User: What chemical problem does this site pose for a minibinder?

Expert: The target, a bacterial HTH cro/C1-type domain-containing protein, mixes exposed aromatic and aliphatic side chains with charged ones. A binder has to cover greasy surface without stranding the charges beside it. All structures and effects on binding here are computational judgments of a modelled interface, not measurements.

User: The target is: MDQYKDIKTFDQLIDLEHGKLGTESRVEYEEKAQMFIISEMLKQARKEANMTQEQLAEKTGTKKSYISKIENGKGNIQLSTLFRLFEVGLNRRIGLTFL

The starting binder is: QNEEELSEQELQQRIQIVNQIIASIREDDDHHDEERAEKREEVVLQWLEEIEDSGRSPEEQFIDLFRIFFFFRGFNENDDDDDDDRFLSLVFRQ

Folding the sequences together gives this model.
Amino acid sequence: MDQYKDIKTFDQLIDLEHGKLGTESRVEYEEKAQMFIISEMLKQARKEANMTQEQLAEKTGTKKSYISKIENGKGNIQLSTLFRLFEVGLNRRIGLTFL
Amino acid sequence: QNEEELSEQELQQRIQIVNQIIASIREDDDHHDEERAEKREEVVLQWLEEIEDSGRSPEEQFIDLFRIFFFFRGFNENDDDDDDDRFLSLVFRQ
């Protein structure tokens, strides 16, 4: 009942509510969390560049509907498309790192 | 790190994200789970302070804030199609 009494960090809070790293529930949570972060980064970078979704689509050879789906967290993004949207479309260099 | 200055717009966005995180804690409150809500708020407020004091880049700090926001609000992927845009709409409009 007092599962929260010993929680001191945000990571421990996630462990309690979504499982420890490597569990199926935690993998599912982290996948959705990463998609949310990517969608917010794309949306923010696009707005900072003063571009509409249509303008970004035209510049990158993608469809507006695809960009909208990504920004709303409703689809998987191919890695090549991710780099094209940020680097070609928004002039933002992105990289991958291990946590 | 030390040359970092948030633009006025970035500071406003940060404040709005933090306010929405706090509101989400209160909206998710259940009177049966006062200890849960109180601990969640305590831990998150402590983490928010650590993010500010961390010396992280503004971009890293926004990512940290987005992780917290997702923890409370998530994606409403299947239930309501339009709620996903409200977060950014509120941030940019205010």
């Amino acid at each position: 009942m007092d599962q929260y009494k010993d929680i001191k960090t945000f990571d421990q809070l996630i462990d309690l509510e979504h499982g420890k790293l490597g569990t199926e529930s935690r993998v599912e949570y982290e996948e959705k969390a990463q998609m949310f972060i990517i969608s917010e980064m794309l949306k923010q970078a696009r707005k900072e560049a003063n571009m509409t979704q249509e303008q970004l689509a035209e510049k990158t050879g993608t469809k507006k509907s695809y960009i909208s789906k990504i920004e709303n967290g409703k689809g998987n993004i191919q890695l090549s498309t991710l780099f094209r949207l940020f680097e070609v479309g928004l002039n933002r260099r992105i990289g991958l790192t291990f946590l | 790190q030390n040359e970092e200055e948030l633009s006025e717009q970035e500071l406003q966005q940060r404040i709005q994200i933090v306010n929405q995180i706090i509101a989400s804690i209160r909206e998710d409150d259940d009177h049966h789970d006062e200890e849960r809500a109180e601990k969640r708020e305590e831990v998150v407020l402590q983490w928010l302070e650590e993010i500010e004091d961390s010396g992280r880049s503004p971009e890293e700090q926004f990512i940290d804030l987005f992780r917290i926001f997702f923890f409370f609000r998530g994606f409403n992927e299947n239930d309501d199609d339009d709620d996903d845009d409200r977060f950014l709409s509120l941030v940019f409009r205010q």

What happens with binder edits K39->R, Q46->M, F75->L and F92->E?

Expert: Together they are predicted to impair binding, so the start is kept. The pose shifts. Binder loop residue 75 stops packing on target F36 and G73, and R39 only grazes target Y4. A new salt bridge from E92 to target K47 apparently cannot compensate.

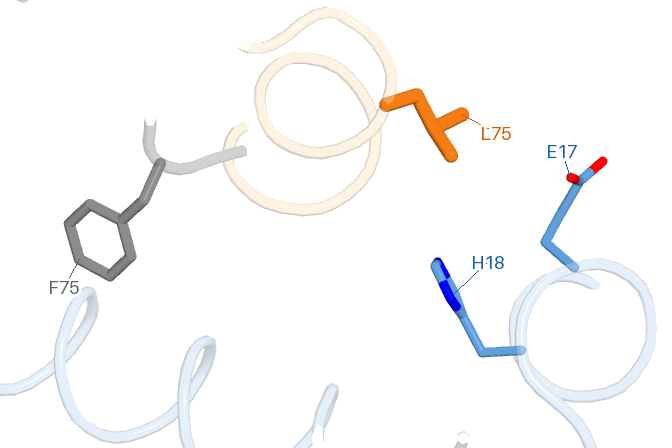
F75->L near target E17 and H18, with the old binder overlaid on the new pose, the old side chain gray, the new orange and target residues blue. Only one of the repeated predictions is pictured each time, with dashes for its possible hydrogen bonds; a bond that most other predictions lack is treated as absent in the text.

User: What about K39->L, F66->N, D81->M and D85->Y?

Expert: This design is computed to be unfavorable and is dropped. In helix 3, N66 still meets target F36 and E40, but a polar amide probably suits the aromatic ring poorly. Binder loop residue 81 also loses its salt bridge to target K74.

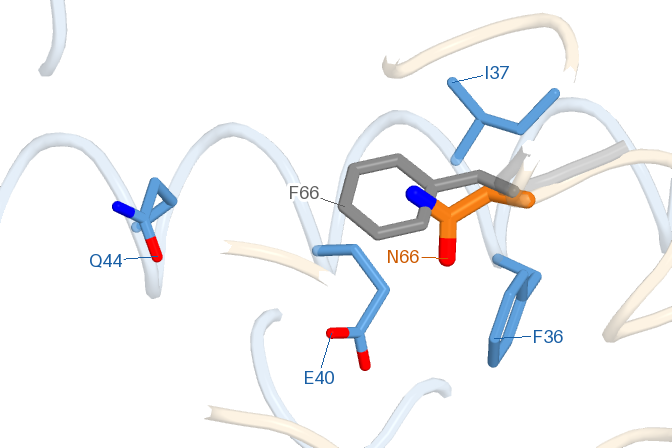
F66->N with target F36, I37, E40 and Q44.

User: And Q13->W with F66->L?

Expert: The pair is predicted to improve binding, giving the best design so far. L66 keeps target F36 and E40 and adds I37, suggesting that a branched hydrocarbon fits this patch. W13, in helix 1, only brushes target Q44, though neither edit is isolated.

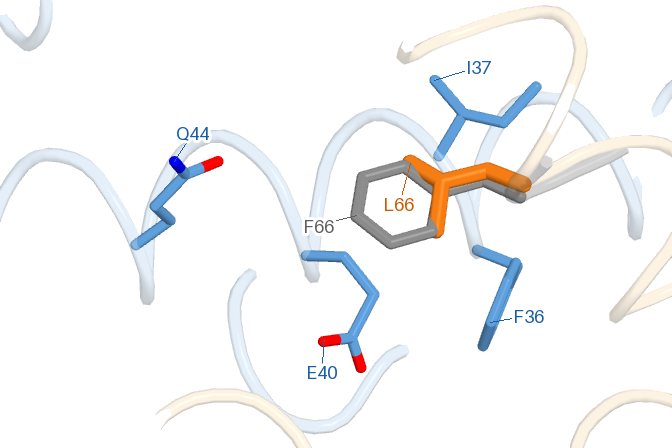
F66->L with target F36, I37, E40 and Q44.

User: Building on that, how do R67->Y and F71->W fare?

Expert: They are expected to hurt badly and are discarded. In helix 3, Y67 packs widely, including on target F10 and Y29, but loses the salt bridge to target D11. W71 hydrogen-bonds to target E17, while binder R36 loses its bridge there. The larger rings may disturb charge pairing.

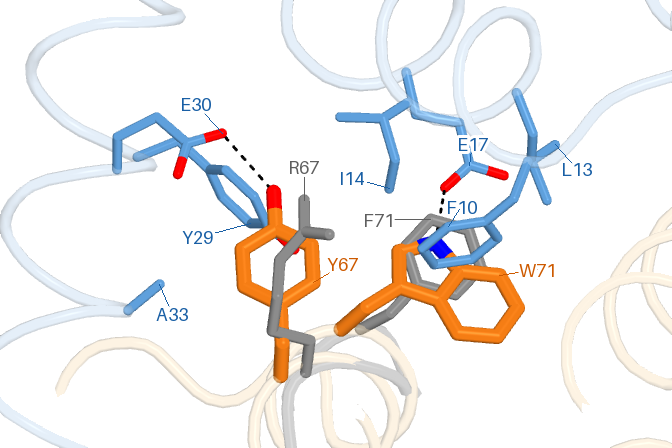
R67->Y and F71->W with target F10, E17, Y29 and E30.

User: What do R36->E, R40->Q, F62->M and L88->A do?

Expert: Predicted binding is about the same, so the best design so far stays. Both helix 2 arginines give up their salt bridges to target E17. In the shifted pose, binder W13 packs on target E40 and M41, perhaps offsetting the loss.

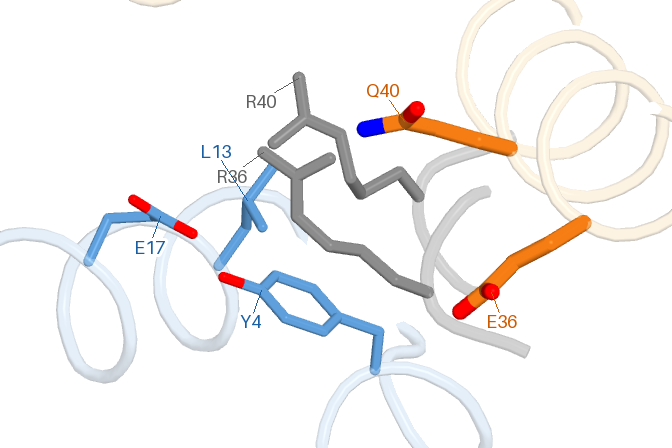
R40->Q and R36->E with target Y4, L13 and E17.

User: How about F62->L, D81->E, R86->D and F92->V?

Expert: These are predicted to stabilize the complex and are carried forward. None of the new side chains holds a steady contact: positions 62 and 92 leave target Q44, and 81 leaves target K74. The benefit may be indirect, as the pose shifts and binder W13 settles on target E40 and M41.

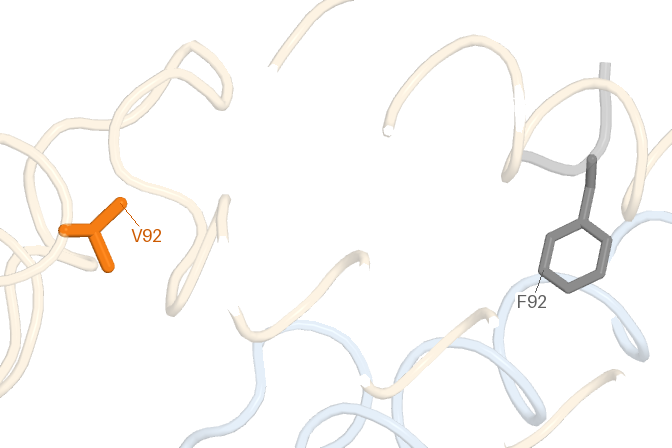
F92->V, with the old binder overlaid on the new pose and no target residue near enough to draw.

User: What follows from V43->H and V44->W?

Expert: The effect is computed to be unfavorable, so both valines stay. In helix 2, V43 lies against target I7 through F10 and L13, and V44 against target F10. Neither replacement keeps a steady contact, which suggests that the rings fit poorly here.

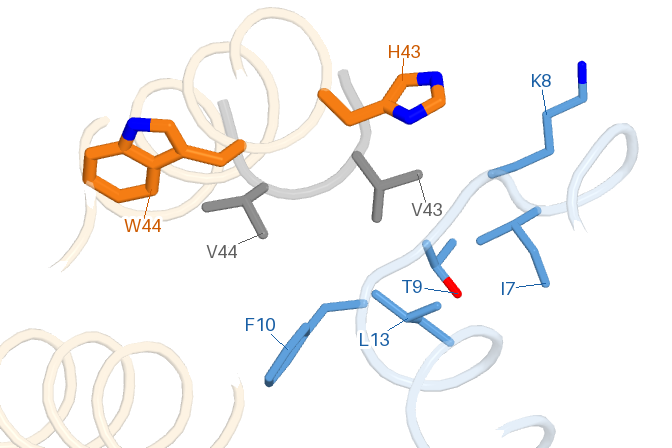
V43->H and V44->W with target I7, F10 and L13.

User: And V43->W, R67->V, I68->W and F71->I?

Expert: This set is predicted to impair binding severely and is rejected. No reliable pose emerges, so the new contacts cannot be read. The original V43, I68 and F71 all meet target F10, so reshaping them together may spoil that fit.

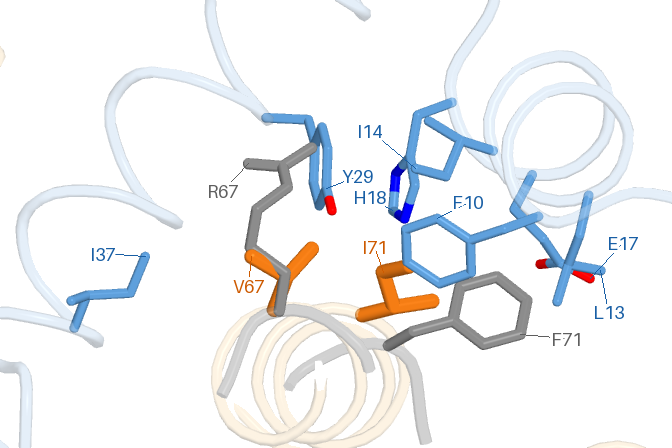
F71->I and R67->V with target F10, L13, I14 and Y29.

User: What if the edits are F70->Y and F71->Y?

Expert: They are computed to be roughly neutral and are not adopted. In helix 3, Y70 retains target Y29, K32, A33 and F36, while Y71 retains target F10, L13, I14 and E17, adding a hydrogen bond to E17. Keeping the ring shape seems to preserve packing, although binder R36 loses its contacts as the pose shifts.

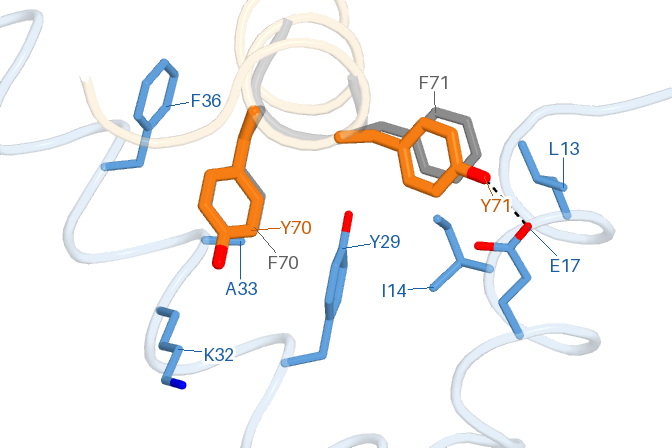
F71->Y and F70->Y with target I14, E17, Y29 and F36.

User: How do L6->R, W13->N, N76->A and D84->G compare?

Expert: They are predicted to destabilize the complex and are set aside. Binder loop positions 6, 76 and 84 had no steady contacts to lose. The likelier cause is N13, which gives up tryptophan's packing on target E40, M41 and Q44.

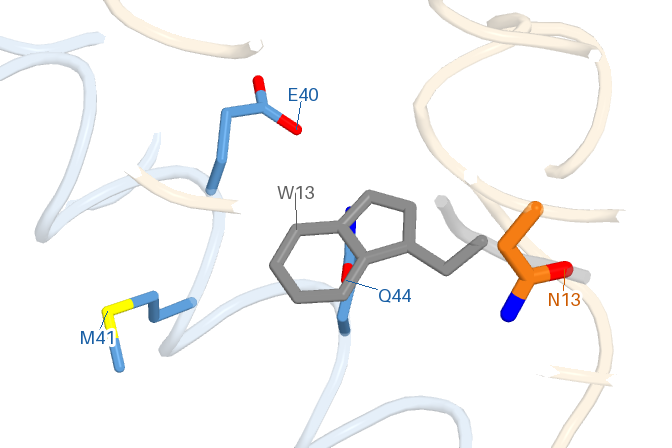
W13->N with target E40, M41 and Q44.

User: What about R36->H, K39->W, F70->L and F71->S?

Expert: Expected to hurt, these are left behind. L70 loses target Y29 and K32, and S71 keeps only target F10, probably leaving hydrophobic surface uncovered. H36 also lacks the bridge to target E17, although W39 still packs on target Y4 and I7.

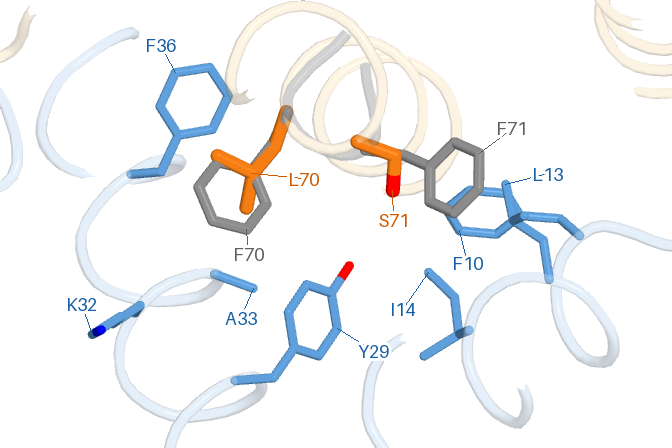
F71->S and F70->L with target F10, L13, Y29 and F36.

User: And K39->E with F69->M?

Expert: Little change in binding is predicted, and neither is kept. In helix 2, E39 lets go of target Y4 and I7, but binder W47 picks up I7 and K8 in a shifted pose. In helix 3, M69 keeps target F36 and adds E40. These gains may balance the losses.

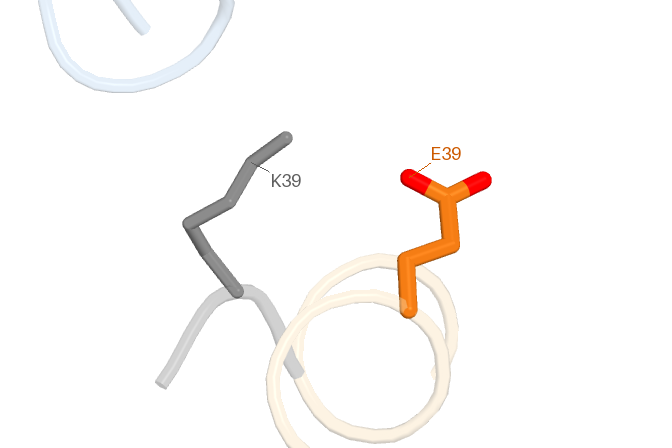
K39->E, with the old binder overlaid on the new pose and no target residue within drawing range.

User: What do W13->Y and L88->V bring?

Expert: They are expected neither to help nor to hurt, so the best design so far stands. Y13 loses target M41 but packs on target Q44 and hydrogen-bonds to target E40, plausibly an even trade. V88, in helix 4, hardly reaches the target.

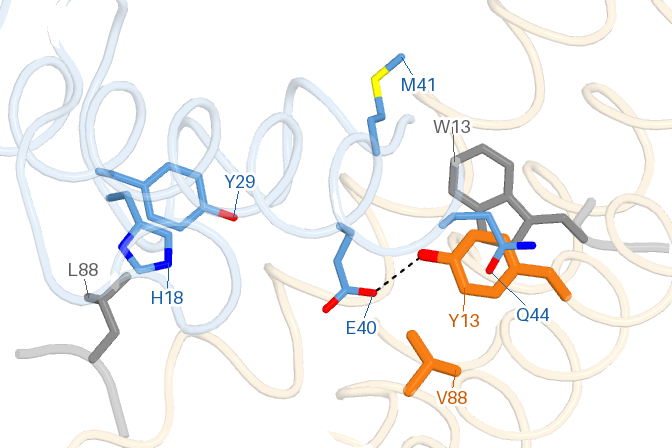
W13->Y and L88->V with target E40, M41 and Q44.

User: How about R36->H with R67->P?

Expert: The pair is computed to be strongly unfavorable and is dropped. The salt bridges to target E17 and E30 from these positions vanish, and P67 packs only on target I37. Proline lacks a backbone NH, so it may also distort helix 3.

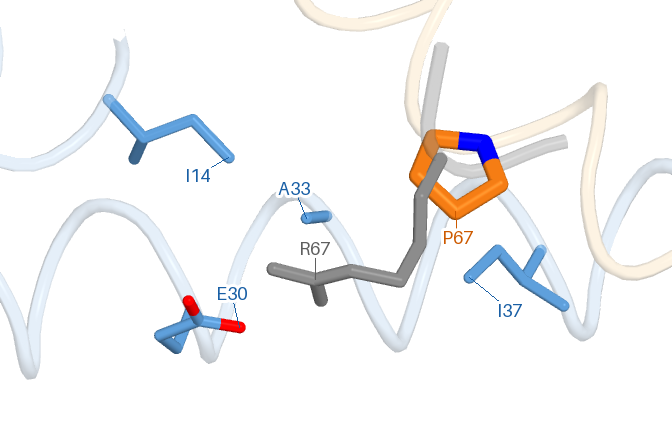
R67->P with target I14, E30, A33 and I37.

User: And V44->I with F71->L?

Expert: Binding is predicted to be impaired, so neither is retained. L71 keeps only target I14, and I44 moves from target F10 to L13. Binder V43 also leaves target F10, suggesting that hydrophobicity is not enough without a matching shape.

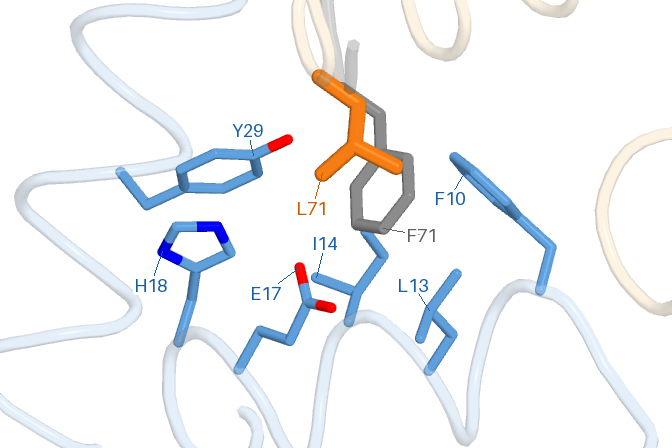
F71->L with target F10, L13, I14 and E17.

User: What happens with E35->K and V43->Q?

Expert: The computed effect is negligible, and the best design so far is unchanged. Helix 2 position 35 has no steady contact either way. Q43 trades valine's packing for a hydrogen bond to the backbone of target I7, while binder W47 moves onto target I7 and K8, possibly compensating.

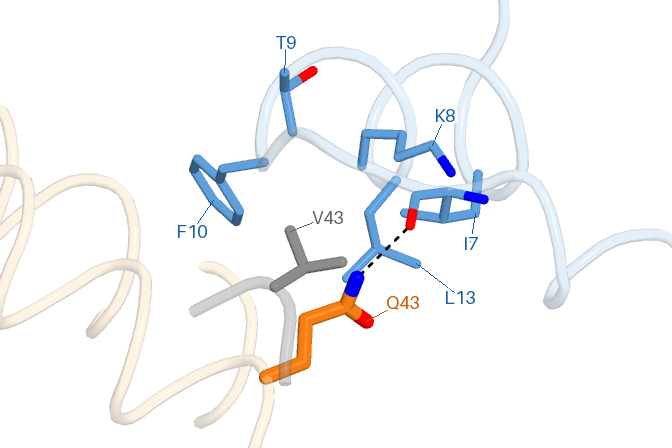
V43->Q with target I7, K8, T9 and F10.

User: Which design is best overall, and what does this target want?

Expert: The best carries Q13->W, F66->L, F62->L, D81->E, R86->D and F92->V. It is predicted to bind far better than the start, with a confidently modelled interface.

Its sequence is: QNEEELSEQELQWRIQIVNQIIASIREDDDHHDEERAEKREEVVLQWLEEIEDSGRSPEEQLIDLLRIFFFFRGFNENDDEDDDDDFLSLVVRQ

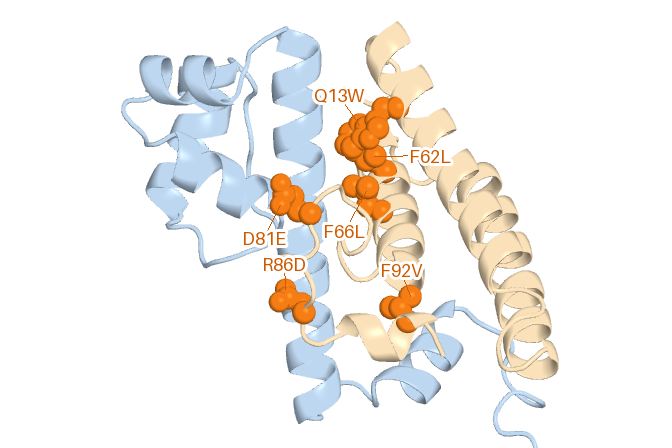
The final complex, with the target pale blue, the binder pale orange and side chains changed from the start as orange spheres.

Since edits come in groups, individual preferences are inferences. The predictions favor phenylalanine or tyrosine at binder 71, against target F10, L13 and I14, and at binder 70, against target Y29 and F36. They favor leucine at binder 66 by target I37, an aromatic at binder 13 by target E40 and Q44, and compact valines at binder 43 and 44 by target F10, though glutamine is tolerated at 43.

Binder R67, paired with a target carboxylate, seems worth keeping, since every design replacing it fares far worse, whereas the charges at binder 36, 39 and 40 look more negotiable. The predictions argue against rings at binder 43 and 44, asparagine at 13 or 66, proline in helix 3, and tryptophan or non-aromatic side chains at 71.